Mutating a nanobody against a Xanthomonas helix-turn-helix protein

The target is a helix-turn-helix domain-containing protein from Xanthomonas phaseoli.

Target sequence: MPSRPARARPPSKARLVFAANVKNARREQDLLQKDLHERTGLSLAYLSDVERGKANISIDNADLIARALGRPLHQLLNPCQQQLQTDPP

Starting nanobody, numbered sequentially rather than by an antibody scheme: EVQLVESGGGLVQTGDSLRLSCAASGSDYDFQYMAWFRQAPGKQRELVARVRLGGSTKYADFAKVRFTISRDTAKQTVYLQMSSLRPEDTAVYYCAVVQADERYWGQGTQVTVSS

This is the structural model for those sequences.
Amino acid sequence: MPSRPARARPPSKARLVFAANVKNARREQDLLQKDLHERTGLSLAYLSDVERGKANISIDNADLIARALGRPLHQLLNPCQQQLQTDPP
Amino acid sequence: EVQLVESGGGLVQTGDSLRLSCAASGSDYDFQYMAWFRQAPGKQRELVARVRLGGSTKYADFAKVRFTISRDTAKQTVYLQMSSLRPEDTAVYYCAVVQADERYWGQGTQVTVSS
């Protein structure tokens, strides 16, 4: 029977991509982590862990953050996202 | 589907004030920014002002002193307070919002400033 991987598994690339995209999108919108806390109800400590890639975030919590940032969740999981455009030309 | 409803345009005299409103609906997501553009006859559409989720604003040079953009995120509504209107402000004013890096436009509201 196959065994489950050990709990010491490194963070997935998807988690790290999400963490970076959330941080970048938040900063581009001039939002503080406090503002995300108020918009999502997620604690400041949890949001900090999310942006540092330390939280194993649920899909529902990731979607809450995505909605608060004005981006669909799939965009925040896209590793090719280099610069989020927020200003008109 | 995102829908935008503009209101508040009309015919006014030089020196008057107007307040434009634009209510956005049809999305579960907040908008990255909300904006006003304008297009005078024979000219390109140009930014008037935009406001981001965090409240920061950007204005075209002609608007910096006389116009104020504001946003009510709970109502998903953006406003443009226009003061000291001049004939060169005559244009169709368009509401715009951005979500998922996609821009959506309203149908526009006419502002006409007579001498």
């Amino acid at each position: 029977m196959p065994s489950r991987p050990a709990r010491a598994r490194p963070p997935s690339k998807a988690r790290l991509v999400f963490a970076a995209n959330v941080k970048n999108a938040r900063r581009e919108q001039d939002l503080l982590q406090k503002d995300l806390h108020e918009r999502t109800g997620l604690s400041l400590a949890y949001l900090s862990d999310v942006e540092r890639g330390k939280a194993n975030i649920s899909i529902d919590n990731a979607d809450l953050i995505a909605r608060a940032l004005g981006r669909p969740l799939h965009q925040l999981l896209n590793p090719c996202q280099q610069q989020l455009q927020t200003d008109p030309p | 589907e995102v829908q935008l409803v503009e209101s508040g345009g009309g015919l006014v005299q030089t020196g008057d004030s107007l307040r434009l409103s634009c209510a956005a609906s049809g999305s579960d997501y907040d908008f990255q920014y909300m904006a006003w553009f304008r297009q005078a006859p024979g000219k390109q559409r140009e930014l008037v002002a935009r406001v981001r989720l965090g409240g920061s604003t950007k204005y075209a040079d002609f608007a910096k002193v006389r116009f104020t953009i504001s946003r009510d995120t709970a109502k998903q509504t953006v406003y443009l307070q226009m003061s000291s209107l001049r004939p060169e402000d005559t244009a169709v004013y368009y509401c715009a919002v951005v979500q998922a890096d996609e821009r959506y436009w309203g149908q526009g509201t006419q502002v006409t400033v007579s001498s």

Every structure and binding outcome here comes from computation, and none has been measured.

The first step puts serine in place of Arg52, in the binder's CDR2 loop. The arginine forms salt bridges with target Asp30 and Asp87 and a hydrogen bond to the backbone of target Glu28. The variant comes out behind in the prediction, so the starting design remains the parent, the best design so far. No reliable bound structure emerges, perhaps because serine is too short to reach these polar partners.

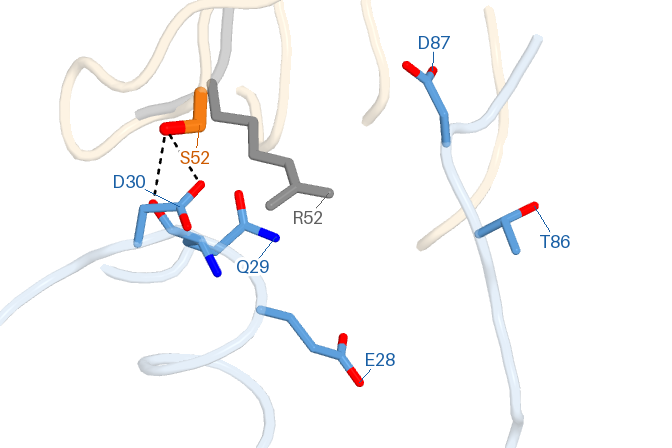
Serine (orange) in place of binder Arg52 (gray), with target residues including Glu28, Asp30 and Asp87 in blue. In every panel, a dashed line is a polar contact in that particular model; a bond that most other predictions lack is treated as absent in the text.

Next comes phenylalanine in place of Tyr29, a CDR1 residue lying against target Ala66, Arg67, Gly70, Arg71 and Pro72. Predicted affinity falls, and the binder's placement becomes uncertain. Only a hydroxyl has been removed, which suggests that it matters, although the parent's contacts do not show why.

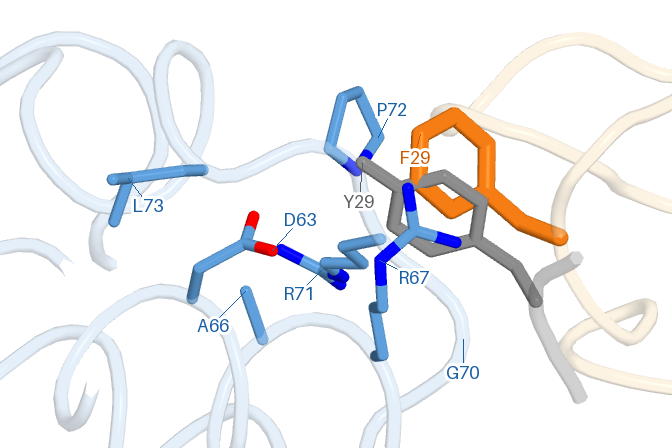
Phenylalanine in place of binder Tyr29, near target Ala66, Arg67 and Pro72.

The third step combines histidine in place of binder Asp30, in CDR1, with serine in place of Asp101, in CDR3. The former aspartate has a salt bridge to target Arg39 and a backbone hydrogen bond with target Arg67, while the latter pairs with target Arg71. The variant scores below the parent and has no dependable pose. Lost charge pairing may contribute, but either mutation could be responsible.

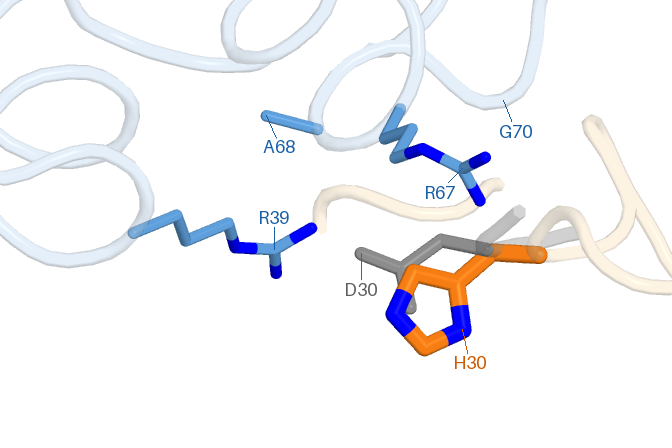
Histidine in place of binder Asp30, with target Arg39 and Arg67.

Glutamine in place of Tyr29 changes the binder ring that rests on the target from Ala66 to Pro72, where a helix runs into a loop. This is predicted to weaken binding, and the complex is not confidently modelled. Taken with the phenylalanine result, it suggests that neither a polar tip nor a ring is enough alone. Tyrosine supplies both.

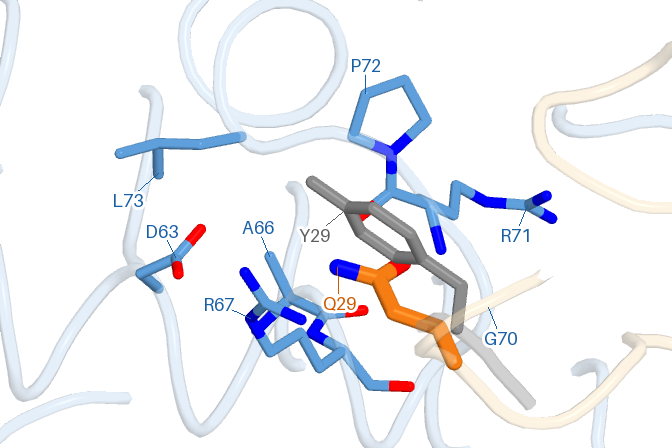
Glutamine in place of binder Tyr29, laid onto the parent's pose beside target Ala66, Arg67 and Pro72.

In CDR3, the next mutation is aspartate in place of Ala100. The alanine touches target Pro72, and its backbone hydrogen-bonds to target Gly70 and Gln75. The design comes out behind in the prediction, with no trustworthy contacts to inspect. One possibility is that a carboxylate is costly to strip of water beside a proline and backbone carbonyls.

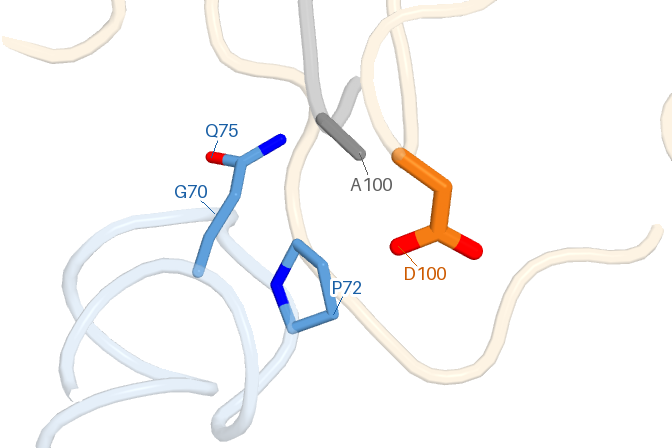
Aspartate in place of binder Ala100, with target Gly70, Pro72 and Gln75.

Alanine in place of Tyr29 then arrives with arginine in place of Gly54. The binder's tyrosine covers the target patch around Arg67 and Pro72, and the glycine, in CDR2, bonds backbone to backbone with target Gln29. Predicted affinity falls, and no clear binding mode remains. Losing the ring is a plausible cause given the earlier steps, though the arginine may add a cost of its own.

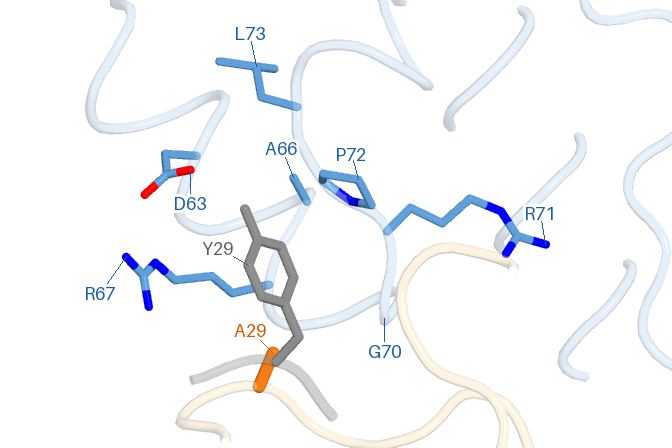
Alanine in place of binder Tyr29, laid onto the parent's pose near target Arg67, Gly70 and Pro72.

The following step stays within CDR2, with alanine in place of Gly54 and lysine in place of Ser56. The glycine holds the backbone of target Gln29, while the serine touches and hydrogen-bonds to target Asp30. The pair scores below the parent, without a settled pose. Lysine beside an aspartate looks attractive on paper, but the site may prefer a short hydrogen bond donor, or binder position 54 may not accept even a methyl group.

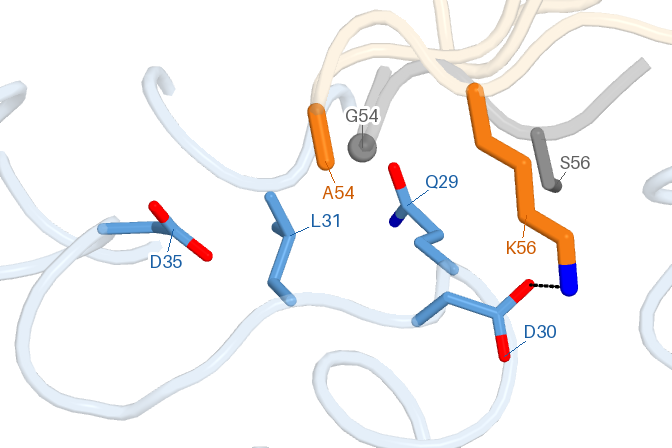
Alanine in place of binder Gly54 and lysine in place of Ser56, with target Gln29, Asp30 and Leu31.

Tyrosine in place of Gly54 is paired with histidine in place of Arg103. In the parent, the glycine makes its backbone bond to target Gln29, and the CDR3 arginine leans on target Pro88. Together the mutations are predicted to weaken binding, and the docking is uncertain. A large ring may crowd the close approach of the backbones, although its effect cannot be separated from the histidine's.

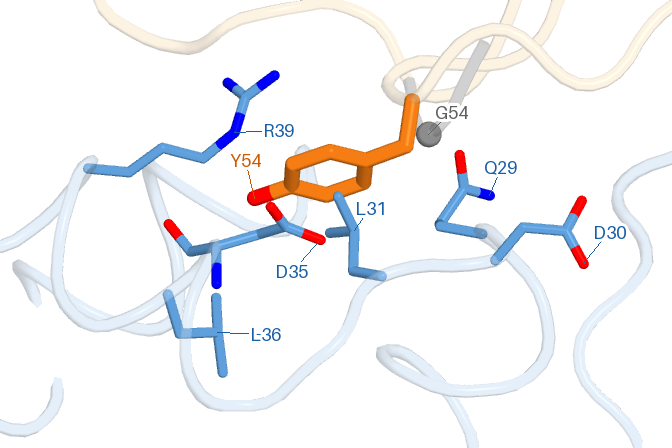
Tyrosine in place of binder Gly54, laid onto the parent's pose by target Gln29, Asp30 and Leu31.

Still on the starting design, the next step puts tyrosine in place of Asp28 and asparagine in place of Arg52. The CDR1 aspartate has a salt bridge to target Arg67, and the arginine engages target Glu28, Asp30 and Asp87. Predicted affinity rises, and this design becomes the parent.

Binder Tyr28 now lies against target Asp63 and Arg67, a helical turn apart, and hydrogen-bonds to Asp63. Binder Asn52 sits against target Gln29, bonding to its backbone and to target Asp30. Elsewhere, binder Gln32 gains contact with target Gly70, while binder Leu47 leaves target Pro88. Close packing and short hydrogen bonds may be worth more here than the salt bridges they replace, but neither mutation can take the credit alone.

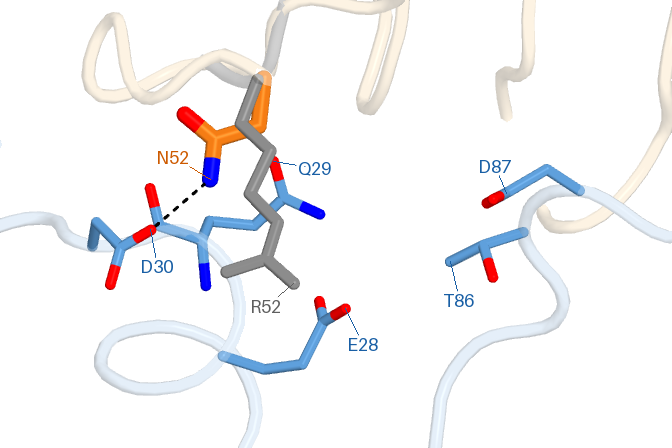
Asparagine in place of binder Arg52, with target Gln29, Asp30 and Asp87.

Phenylalanine in place of Ala100 follows. In this parent, the binder's alanine touches target Pro72 and shares a backbone hydrogen bond with target Gly70. The variant comes out ahead in the prediction and is carried forward. The backbone bond goes, but the ring rests on target Arg71 and Pro72, and binder Gln32 gains a hydrogen bond to the backbone of target Leu69. Proline and the stem of arginine offer a largely nonpolar surface, which probably suits phenylalanine better than small alanine or charged aspartate.

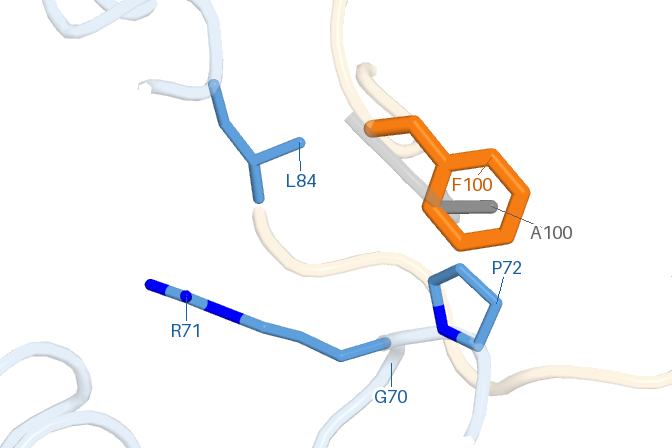
Phenylalanine in place of binder Ala100, with target Gly70, Arg71 and Pro72.

The next pair is serine in place of binder Asp30 and lysine in place of Glu102. By now the aspartate keeps only its backbone bond with target Arg67, and the CDR3 glutamate has no consistent contact with the target. The design scores above the parent, and both mutations are kept.

Binder Ser30 retains the backbone bond and adds a side-chain hydrogen bond to the backbone of target Arg67, while binder Lys102 finds no steady partner. Binder Tyr33 picks up target Thr86, and binder Phe37 loses touch with target Pro89. The small hydroxyl may help cap the end of the target helix, though the shift toward positive charge from both mutations could also matter.

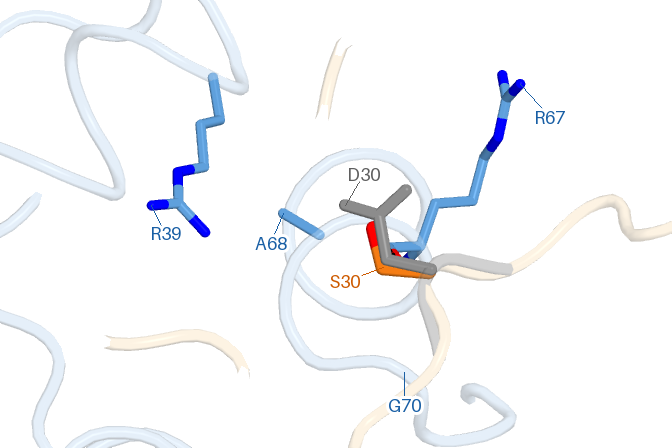
Serine in place of binder Asp30, with target Arg39, Arg67 and Ala68.

Valine in place of Leu53 comes with leucine in place of Arg103. The parent's CDR2 leucine nestles among target Gln29, Leu31 and Leu69, its backbone bonding to target Gln29 and Arg39, while the arginine lies on target Pro88 and Pro89. Predicted affinity falls sharply, leaving no credible pose. Valine may be too short to reach the target's leucines, but the change in CDR3 could be equally to blame.

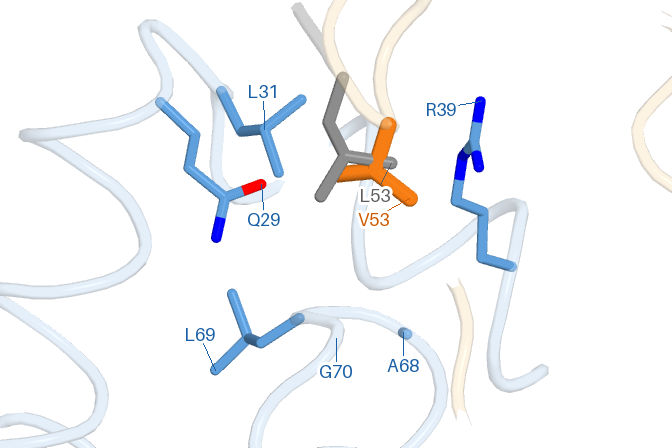
Valine in place of binder Leu53, with target Gln29, Leu31 and Leu69.

Proline in place of Ser30 alters the binder residue whose backbone and hydroxyl both bond to the backbone of target Arg67. It scores far below the parent. The proline touches target Arg67 and Gly70 but makes neither bond. Contacts shift elsewhere too: binder Tyr29, Phe37 and Phe100 gain target Leu73, Pro89 and Gln75 respectively, while binder Tyr33 loses target Thr86 and binder Leu53 loses target Leu31. Proline has no backbone NH or hydroxyl to donate, and the new contacts apparently cannot compensate.

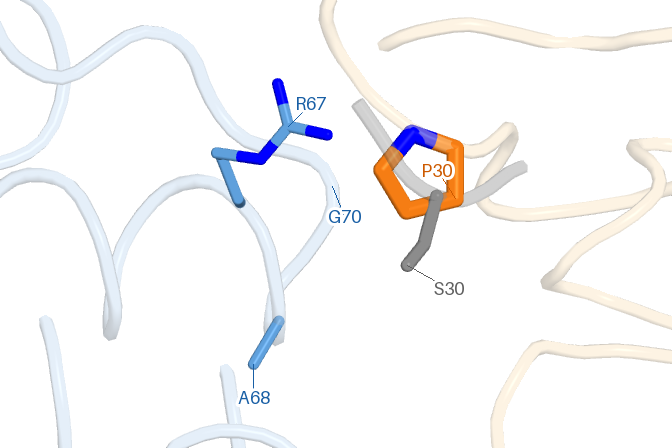
Proline in place of binder Ser30, with target Arg67, Ala68 and Gly70.

Back in CDR2, lysine in place of Leu53 accompanies asparagine in place of Gly54. The leucine contacts target Gln29, Leu31 and Leu69, and both old residues bond to target Gln29 through their backbones. The variant comes out far behind in the prediction and cannot be placed with confidence. A charge in a greasy patch, the loss of glycine's flexibility, or both could explain it.

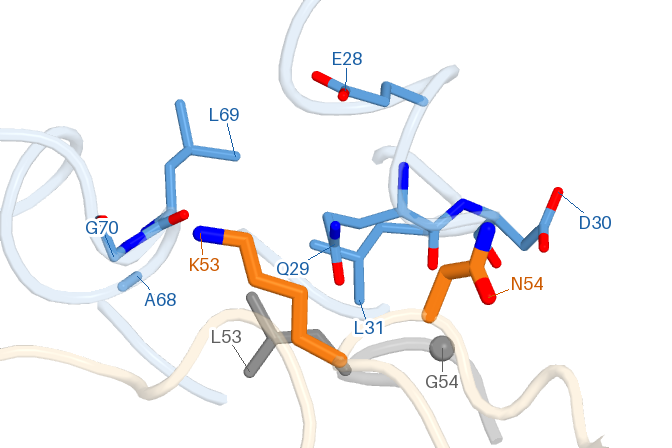
Lysine in place of binder Leu53 and asparagine in place of Gly54, laid onto the parent's pose near target Gln29, Leu31 and Leu69.

Next is tryptophan in place of Tyr28, the binder residue that lies along target Asp63 and Arg67 and hydrogen-bonds to each. The mutation is predicted to weaken binding. Tryptophan still rests on target Arg67, but the hydrogen bonds and the contact with target Asp63 are gone. Tyrosine's well-placed hydroxyl seems more useful than a bigger ring.

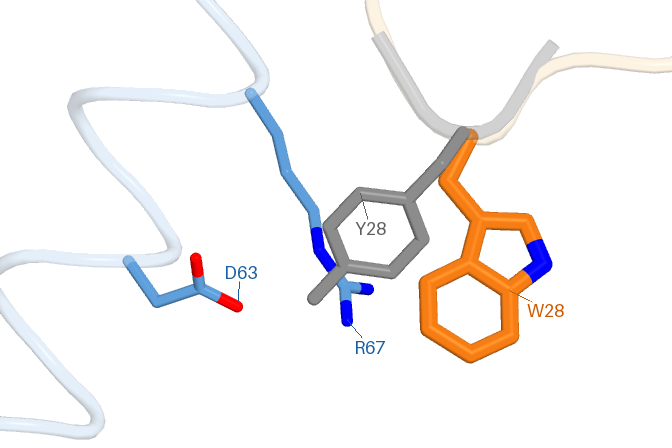
Tryptophan in place of binder Tyr28, with target Asp63 and Arg67.

Aspartate in place of Ser30 and arginine in place of Asn52 bring back two of the binder's starting residues. The serine bonds to the backbone of target Arg67, and the asparagine to target Gln29 and Asp30. Predicted affinity falls steeply, with no reliable complex. An earlier parent held its pose with aspartate at binder position 30, so suspicion leans toward the long arginine, although this step does not isolate it.

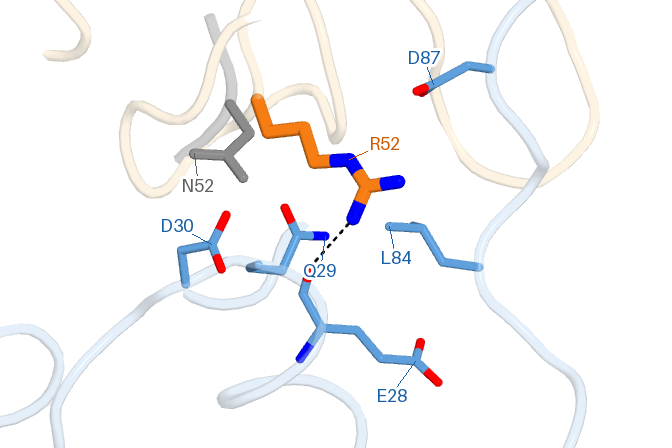
Arginine in place of binder Asn52, with target Gln29, Asp30 and Asp87.

Asparagine in place of Val98 changes a CDR3 residue that touches target Thr86, in the target's C-terminal tail. The variant scores above the parent and replaces it. The asparagine only grazes target Pro88, but binder Tyr33 gains a hydrogen bond to target Gln29. The new residue's own contacts do not explain the gain, which may come indirectly from repositioning that tyrosine.

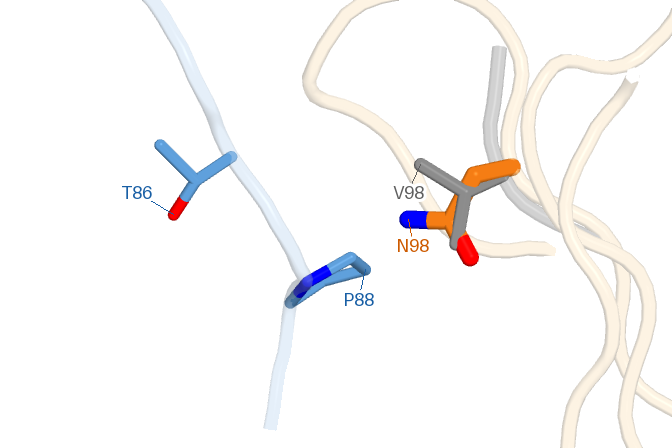
Asparagine in place of binder Val98, with target Thr86 and Pro88.

Lysine in place of Tyr28 is then combined with aspartate in place of Gly54. The binder's tyrosine spans target Asp63 and Arg67, and its glycine meets the backbone of target Gln29. The pair is predicted to weaken binding greatly, and the bound arrangement is unclear. Lysine gives up the ring and may be repelled by target Arg67, while aspartate adds bulk and charge near target Asp30. Either could be the cause.

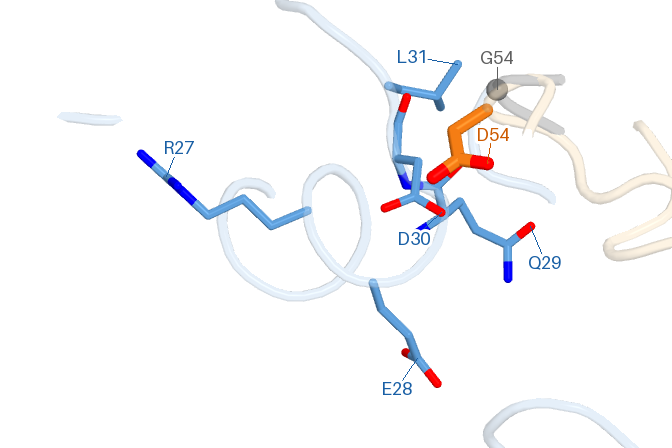
Aspartate in place of binder Gly54, laid onto the parent's pose beside target Glu28, Gln29 and Asp30.

Threonine in place of Gly54 changes only the binder glycine that bonds backbone to backbone with target Gln29. It comes out far behind in the prediction, without a convincing pose. Here the loss belongs to this position alone, and it agrees with every paired change there. The loop probably needs a backbone shape, or a closeness to the target, that glycine allows most easily.

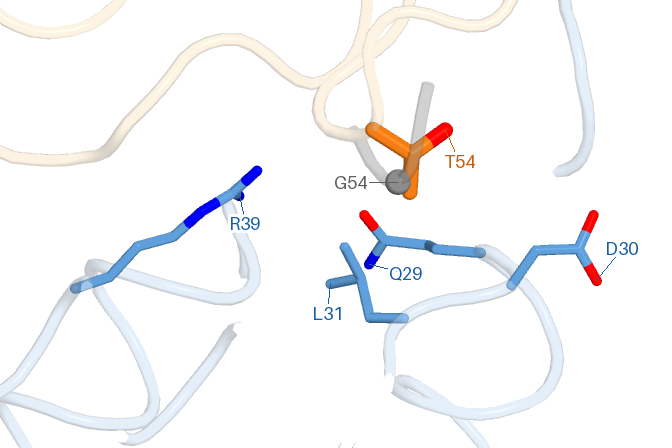
Threonine in place of binder Gly54, with target Gln29, Asp30, Leu31 and Arg39.

The best design overall is the parent that gained Asn98, which also carries the mutations to Tyr28, Ser30, Asn52, Phe100 and Lys102. It scores far above the starting design, and its interface is predicted with confidence.

Final sequence: EVQLVESGGGLVQTGDSLRLSCAASGSYYSFQYMAWFRQAPGKQRELVARVNLGGSTKYADFAKVRFTISRDTAKQTVYLQMSSLRPEDTAVYYCAVNQFDKRYWGQGTQVTVSS

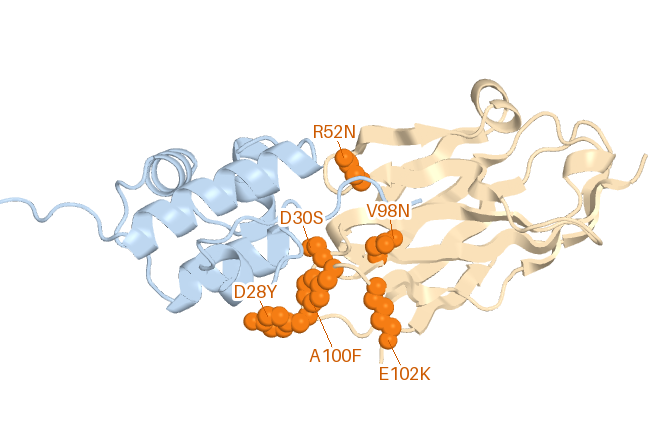
The whole final complex, with the target in pale blue, the binder in pale orange and the side chains that differ from the start as orange spheres.

The predictions favor a binder that covers the target from Asp63 to Pro72 with aromatic rings. That means tyrosine at binder position 28 to reach target Asp63, tyrosine at 29 over the end of the helix, and phenylalanine at 100 on target Gly70, Arg71 and Pro72. Among them, binder Ser30 and Gln32 supply hydrogen bonds to the target's backbone.

Around target Gln29 and Asp30, the predictions favor a compact CDR2: asparagine at 52, leucine at 53 against target Leu31 and Leu69, glycine at 54 and serine at 56. The support for Asn52, Leu53 and Ser56 comes from paired mutations, so it is less direct. Binder Tyr33 and Arg50, never mutated here, hold the target's tail around Asp87.

The changes the predictions most clearly disfavor in the binder are replacing Tyr29 or Gly54 and introducing tryptophan at 28, proline at 30, serine at 52 or aspartate at 100. Although this target surface carries many charges, the modelled interface seems to gain more from well-fitted rings and short, neutral hydrogen bonding groups than from pairing every charge.